# Substitutions in a nanobody against a Corallibacter nuclear transport factor 2 family protein

Target, a nuclear transport factor 2 family protein from Corallibacter: MDSKSVVQNYYNSNIEEITGNLNTFFHEDCCLHWNSSKGFLVLGFKELETFFNDLSSSYKQIRTEISHLLQEDNFVTTRYTTYGNTIENEDEEIALAHYMSIWEVKEGKLYKGYEISQLADDYALKINSFAEIKI

Starting nanobody: QVKLEESGGGLVQAGGSLRLSCAASGSTLSRFLVGWFRQAPGKEREFVADIQPYTDDTYYADSVKGRFTIYRDNYKNTVYLQMNSLKPEDTAVYYCNAGSLISDDDYWGQGTQVTVSS

Predicted structure:
Amino acid sequence: MDSKSVVQNYYNSNIEEITGNLNTFFHEDCCLHWNSSKGFLVLGFKELETFFNDLSSSYKQIRTEISHLLQEDNFVTTRYTTYGNTIENEDEEIALAHYMSIWEVKEGKLYKGYEISQLADDYALKINSFAEIKI
Amino acid sequence: QVKLEESGGGLVQAGGSLRLSCAASGSTLSRFLVGWFRQAPGKEREFVADIQPYTDDTYYADSVKGRFTIYRDNYKNTVYLQMNSLKPEDTAVYYCNAGSLISDDDYWGQGTQVTVSS
């Protein structure tokens, strides 16, 4: 499976599948460098386990809508928006955040990630090009 | 749906200590960036300290660094602000904030009054 397919499979997987099988998706020595709207985090395998456990307790599902998926060697760049349904309002899907992510793939798994995100508040949703999803 | 309730404020002499608590219901605080902000009469609300989700990295305003400590107790679903060496200029209403990293969810408590007498 090429690196692009590894990354696309990850984003197309549901929370439960990732949470229950983290070692299938992530290399044990993985590390995500995440510049979020609320600050910078460095998440290793252990922190990602906690992150996905918390996601599965809060959201029924999260859907990733990819506009761009580009590969050079074992690096994959994605531009996407996440949408989610909370457990409390499982019939209502809302936009969560806009992302740009670079993943280095190693041994068919996500290894090093470099990610920036912008929360999908009302202003961000009004004025952006993410709604025009082109793959 | 997340409700935050601050407690632990009160009247204290300069040089004293207080511990503020921010208890959450409706969701776990472990996934939020949790921060303390304060507002003195006639002034703008200012950042005091915050603690990141997952890594528990902390950041402090210069005016409180070395005197205040923010920390989390996931068992009690509570974030604390330990305030030592209090000064009259620390007098304010202290507010807890919980912000999500993955969604535009942002919650505030009602505030707790801290008064430091000279």

Numbering is sequential along each chain, with no antibody scheme. The target site spans helix residues (E47, T50, F51, D54, L55, S58), strand residues (including W34 and F40 to L43) and loop residues (including K38, Y59 and D121). The binder reaches it with all three binding loops, CDR1 to CDR3. Nothing here is measured in a lab: structures and outcomes alike are computed.

1. Problem: Is P53L, in CDR2, predicted to improve on the starting design? Solution: No, it is a step backward. Proline rests against target L41, which leucine only grazes. The rigid ring may also help shape the loop.

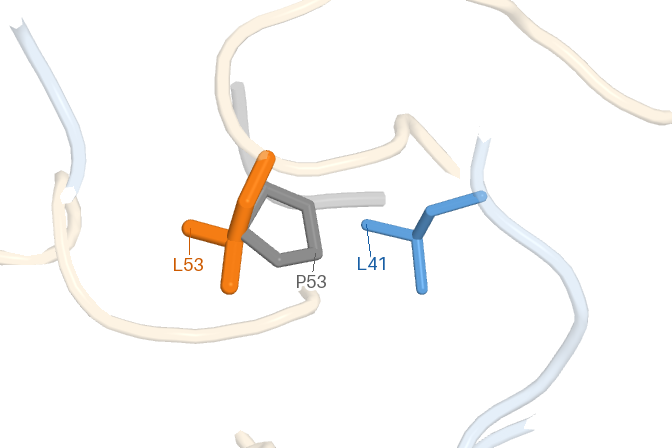
P53L beside target L41, with the old side chain gray, the new one orange and the target blue. In every panel, a dashed line is a polar contact in that particular model; a bond that most other predictions lack is treated as absent in the text.

2. Problem: Does T55V, in CDR2, strengthen the binder's predicted hold? Solution: No, it stays roughly where it was, and threonine is retained. Threonine skims target V42 and L43, and valine adds only glancing contact with L41 and E47, probably burying little extra surface. Binder R31 loses its hydrogen bond to target S58 without evident cost.

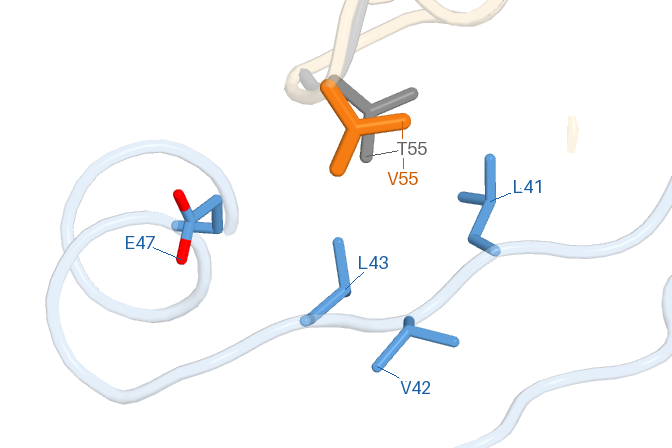
T55V with target L41, V42, L43 and E47.

3. Problem: Rate L33V, in CDR1, as positive, negative or null for predicted affinity. Solution: Positive, most likely, and it is carried forward. Both side chains lie against target K38. Elsewhere, binder Y54 gains a hydrogen bond to target D54, while binder L101 leaves K38. The smaller valine may let neighboring loops settle differently.

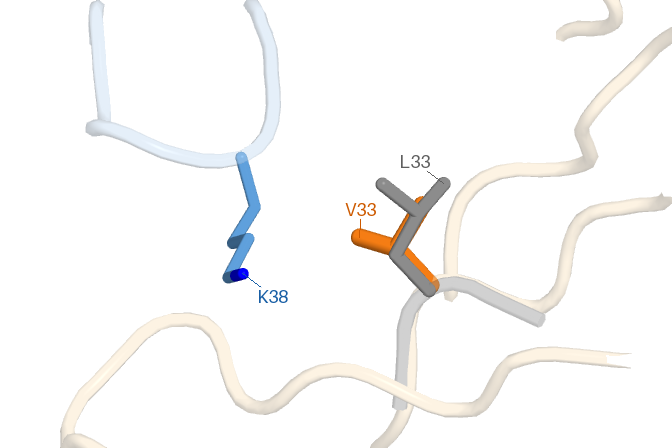
L33V beside target K38.

4. Problem: Do Q52E in CDR2 and L101M and I102Y in CDR3 together reduce predicted affinity? Solution: Yes, they reduce it. Glutamate meets target L41, methionine extends to target S36, K38 and G39, and tyrosine keeps isoleucine's partners while hydrogen bonding to target D54. However, binder R31 and S103 lose their bonds to target S58 and Y59. Added contacts need not mean a better fit, and no single substitution can be blamed.

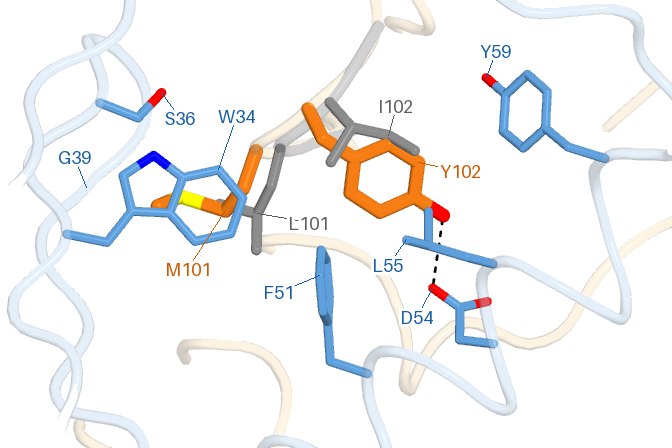
I102Y and L101M with target W34, S36, G39, F51, D54, L55 and Y59.

5. Problem: Classify predicted binding after T55E, in CDR2, as increased, decreased or unchanged. Solution: Decreased. Where threonine hardly reaches the target, glutamate presses on target V42 and hydrogen bonds to its backbone. These gains do not explain the result, though a negative charge near target E47 might be costly.

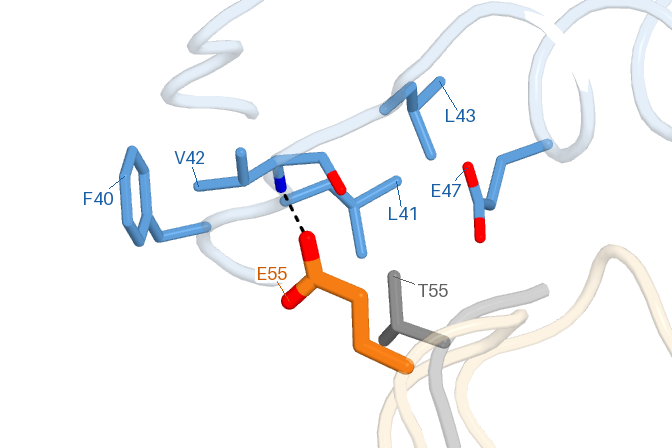
T55E with target F40, L41, V42, L43 and E47.

6. Problem: Where does S100L, in CDR3, stand against the best design so far in predicted binding? Solution: Level with it, so serine stays. Either residue only brushes target K38 and L119. Binder Q52 and Y59 gain hydrogen bonds to the target backbone at K38 and F40, while binder P53 loses its packing against target L41, with no clear net effect.

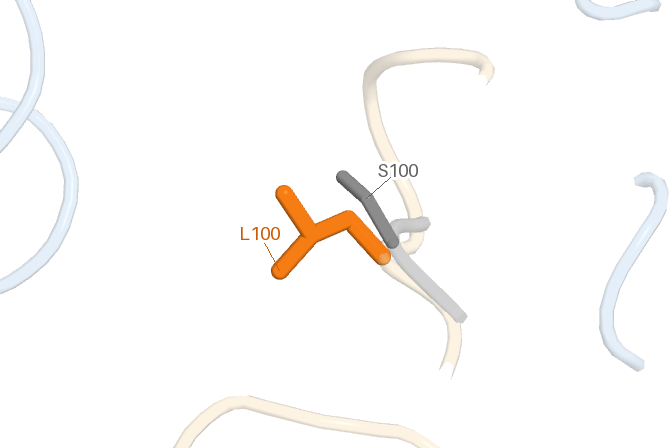
S100L, with no target residue near enough to draw.

7. Problem: Is I102M, in CDR3, predicted to improve on the best design so far? Solution: No, it is a step backward. Isoleucine nestles among target W34, F51, L55 and Y59, and methionine keeps all but Y59. This hydrophobic patch plausibly prefers a compact, branched side chain to a flexible one.

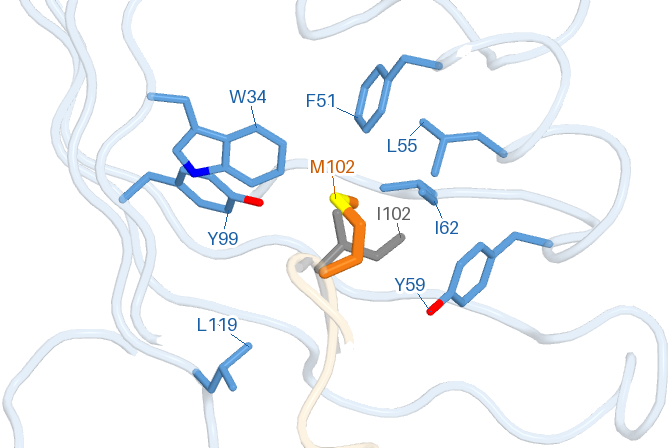
I102M among target residues including W34, F51, L55 and Y59.

8. Problem: Do P53L and Y54G in CDR2, with L101I in CDR3, strengthen the modelled hold? Solution: No, predicted binding gets weaker. Position 53 leaves target L41. Glycine gives up tyrosine's packing across target L43, E47, T50, F51 and D54, along with its hydrogen bond. Isoleucine keeps target W34 and L41 and adds K38, and the CDR1 backbone gains bonds to target D54. The CDR2 losses may outweigh these gains, but this candidate cannot separate them.

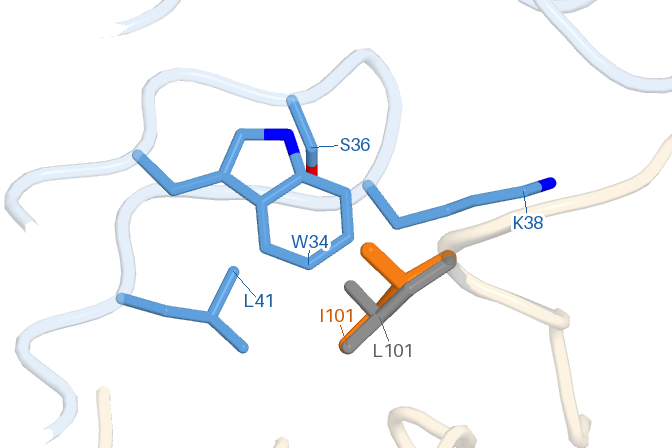
L101I with target W34, S36, K38 and L41.

9. Problem: Rate S100W, in CDR3, as positive, negative or null for predicted affinity. Solution: Negative, most likely. Serine sits loosely near target K38 and L119, whereas tryptophan lies against target D54, L55, S58 and Y59. Binder S103 loses its bond to target Y59, and binder D104 its packing with target D121, suggesting that the bulky ring displaces the loop.

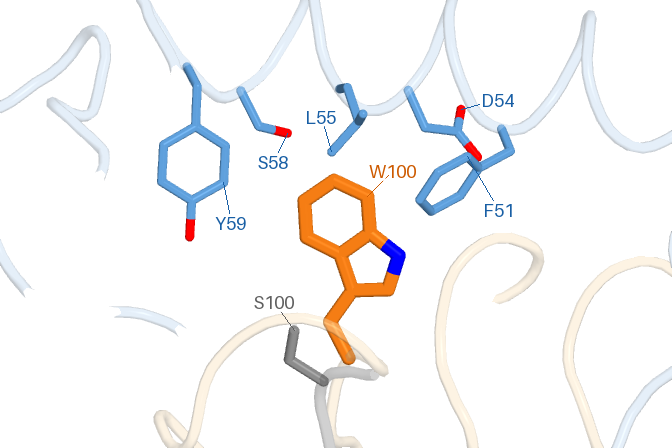
S100W with target F51, D54, L55, S58 and Y59.

10. Problem: Does Y54F, in CDR2, reduce predicted affinity? Solution: Yes, it reduces it. The ring still covers target T50, F51 and D54, but the hydrogen bond to D54 and the packing against L43 and E47 disappear. Since only a hydroxyl is removed, that group probably both bonds to the aspartate and positions the ring.

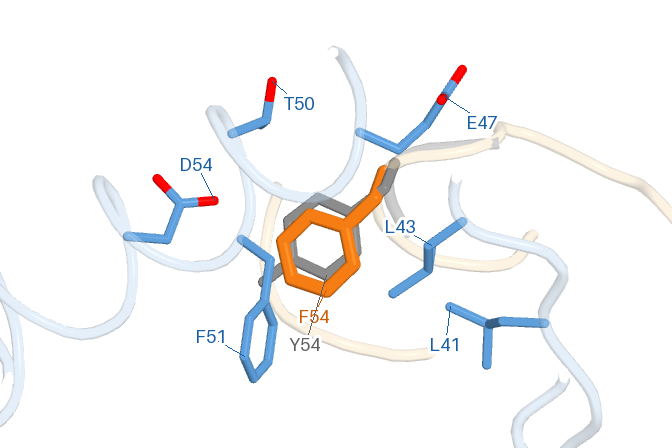
Y54F with target L41, L43, E47, T50, F51 and D54.

11. Problem: Classify predicted binding after Y54S in CDR2, with S100R and L101V in CDR3, as increased, decreased or unchanged. Solution: Greatly decreased. The binder cannot be placed reliably, so its new contacts are unknown. Shrinking both the tyrosine on the target helix and the leucine on target W34 and L41 may remove too much packing, and the arginine could also contribute.

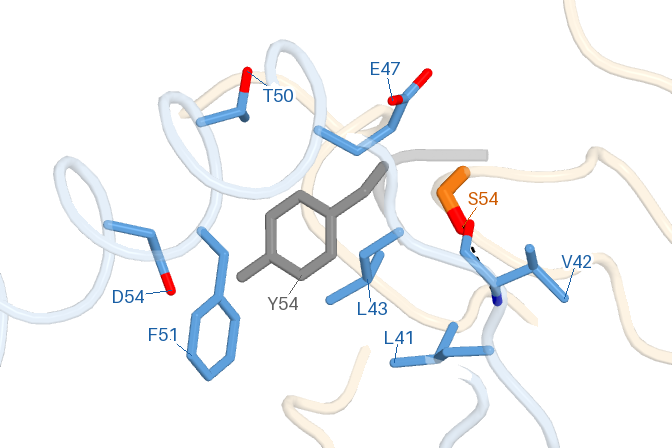
Y54S with target residues including L43, E47, T50, F51 and D54.

12. Problem: Where does Q52L, in CDR2, stand against the best design so far in predicted binding? Solution: Ahead, and it is carried forward. Glutamine by now only skirts target K38 through L41, and leucine's contacts are similarly faint, so they do not explain the gain. A nonpolar side chain may be easier to shield from water here.

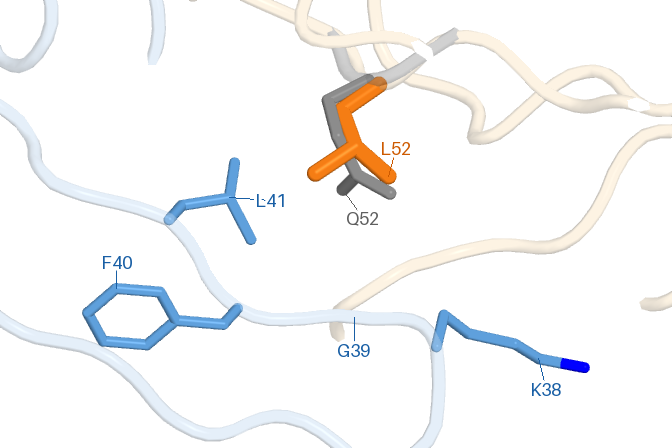
Q52L with target K38, G39, F40 and L41.

13. Problem: Is L101A, in CDR3, predicted to improve on the best design so far? Solution: No, it is a step backward. Leucine spans target W34 and L41, while alanine reaches only W34. Binder L52 now settles against L41, but apparently cannot replace the missing hydrophobic bulk.

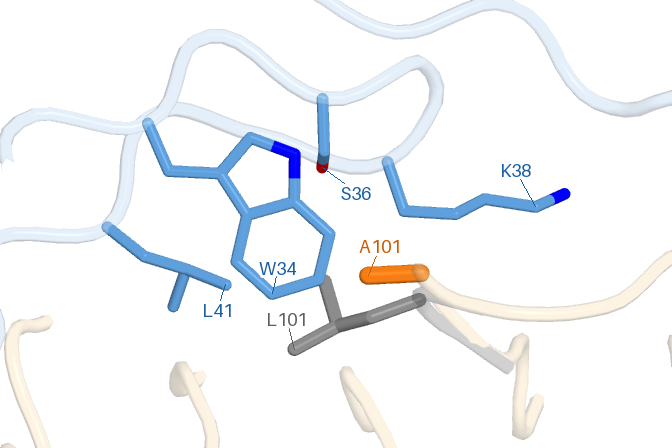
L101A with target W34, S36, K38 and L41.

14. Problem: Do R31N in CDR1, Y54R in CDR2 and D106E in CDR3 strengthen the modelled hold? Solution: No, predicted binding gets far weaker. Beforehand, binder R31 and Y54 hydrogen bond to target S58 and D54, while binder D106 just brushes target K38. Afterward, no dependable arrangement emerges. Losing the tyrosine is a reasonable suspect, though it is not isolated here.

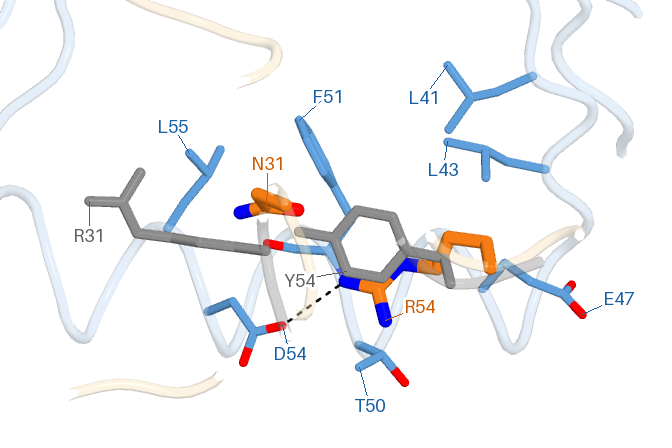
Y54R and R31N with target residues including E47, T50, F51, D54 and L55.

15. Problem: Rate Y59I, in the binder's CDR2, as positive, negative or null for predicted affinity. Solution: Null, most likely, and tyrosine is retained. It only grazes target F40, and isoleucine makes no lasting contact, so there seems to be little to lose.

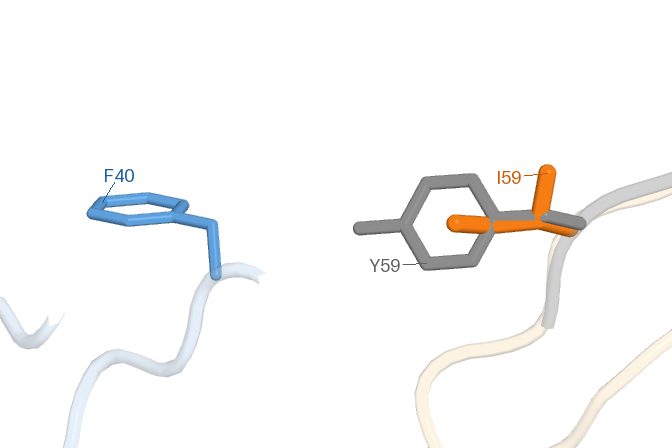
Binder Y59I beside target F40.

16. Problem: Do S30G and R31L in CDR1, with D104S in CDR3, reduce predicted affinity? Solution: No, they raise it, and all are carried forward. Position 30 remains at the fringe of target D54. Leucine trades arginine's bond to target S58 for packing against F51 and L55, while keeping D54. Serine still touches target D121 but removes a like-charge pairing. Better hydrophobic cover and less repulsion could each help, despite the lost bond from binder S103 to target Y59, but the credit belongs to the set.

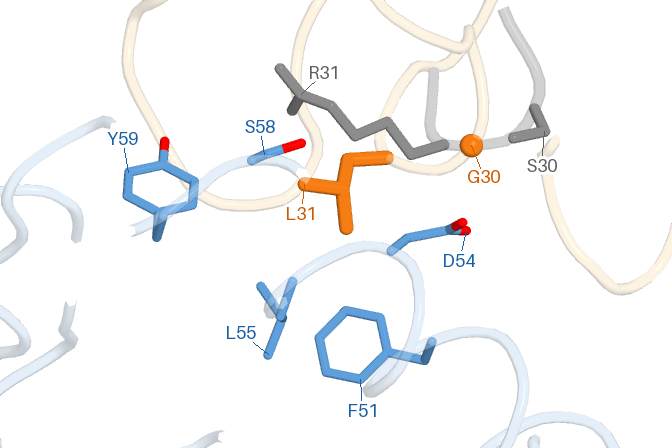
R31L and S30G with target F51, D54, L55, S58 and Y59.

17. Problem: Classify predicted binding after L31R in CDR1, with P53A and Y54R in CDR2, as increased, decreased or unchanged. Solution: Greatly decreased. Binder R31 regains its bond to target S58 but gives up leucine's packing, and alanine loses proline's light touch on target L41. Binder R54 forms a salt bridge with target D54 yet leaves E47 and F51. Polar links seemingly cannot make up for uncovering target F51, although the individual effects are unresolved.

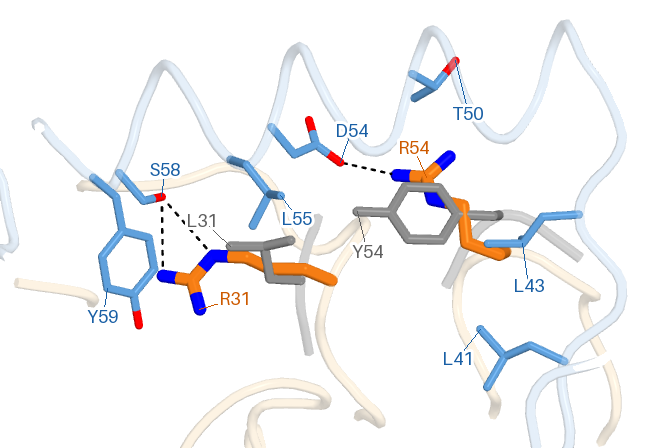
Y54R and L31R with target residues including L43, T50, D54, L55 and S58.

The best design overall is candidate 16, which carries S30G, R31L, L33V, Q52L and D104S and is predicted to bind far better than the start.

Final sequence: QVKLEESGGGLVQAGGSLRLSCAASGSTLGLFVVGWFRQAPGKEREFVADILPYTDDTYYADSVKGRFTIYRDNYKNTVYLQMNSLKPEDTAVYYCNAGSLISSDDYWGQGTQVTVSS

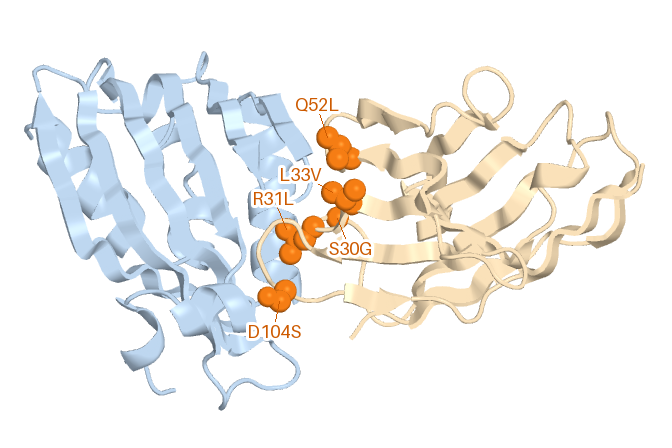
The final complex, with the target pale blue, the binder pale orange and side chains that differ from the start as orange spheres.

The predictions favor a binder that covers the target's hydrophobic surface with branched side chains: I102 against target W34, F51, L55 and Y59, L101 across target W34 and L41, and the smaller V33 beside target K38. Binder position 54 is best served by tyrosine, its ring on the helix and its hydroxyl bonded to target D54. Leucine at binder position 52 and proline at 53 are preferred despite little direct contact. Binder L31 on target F51 and L55, and neutral S104 beside target D121, are favored as a set with G30.

The predictions argue against removing the hydroxyl of binder Y54, trimming L101 to alanine, or placing methionine at 102, tryptophan at 100 or glutamate at 55. They also discourage trading established packing for a new hydrogen bond or salt bridge.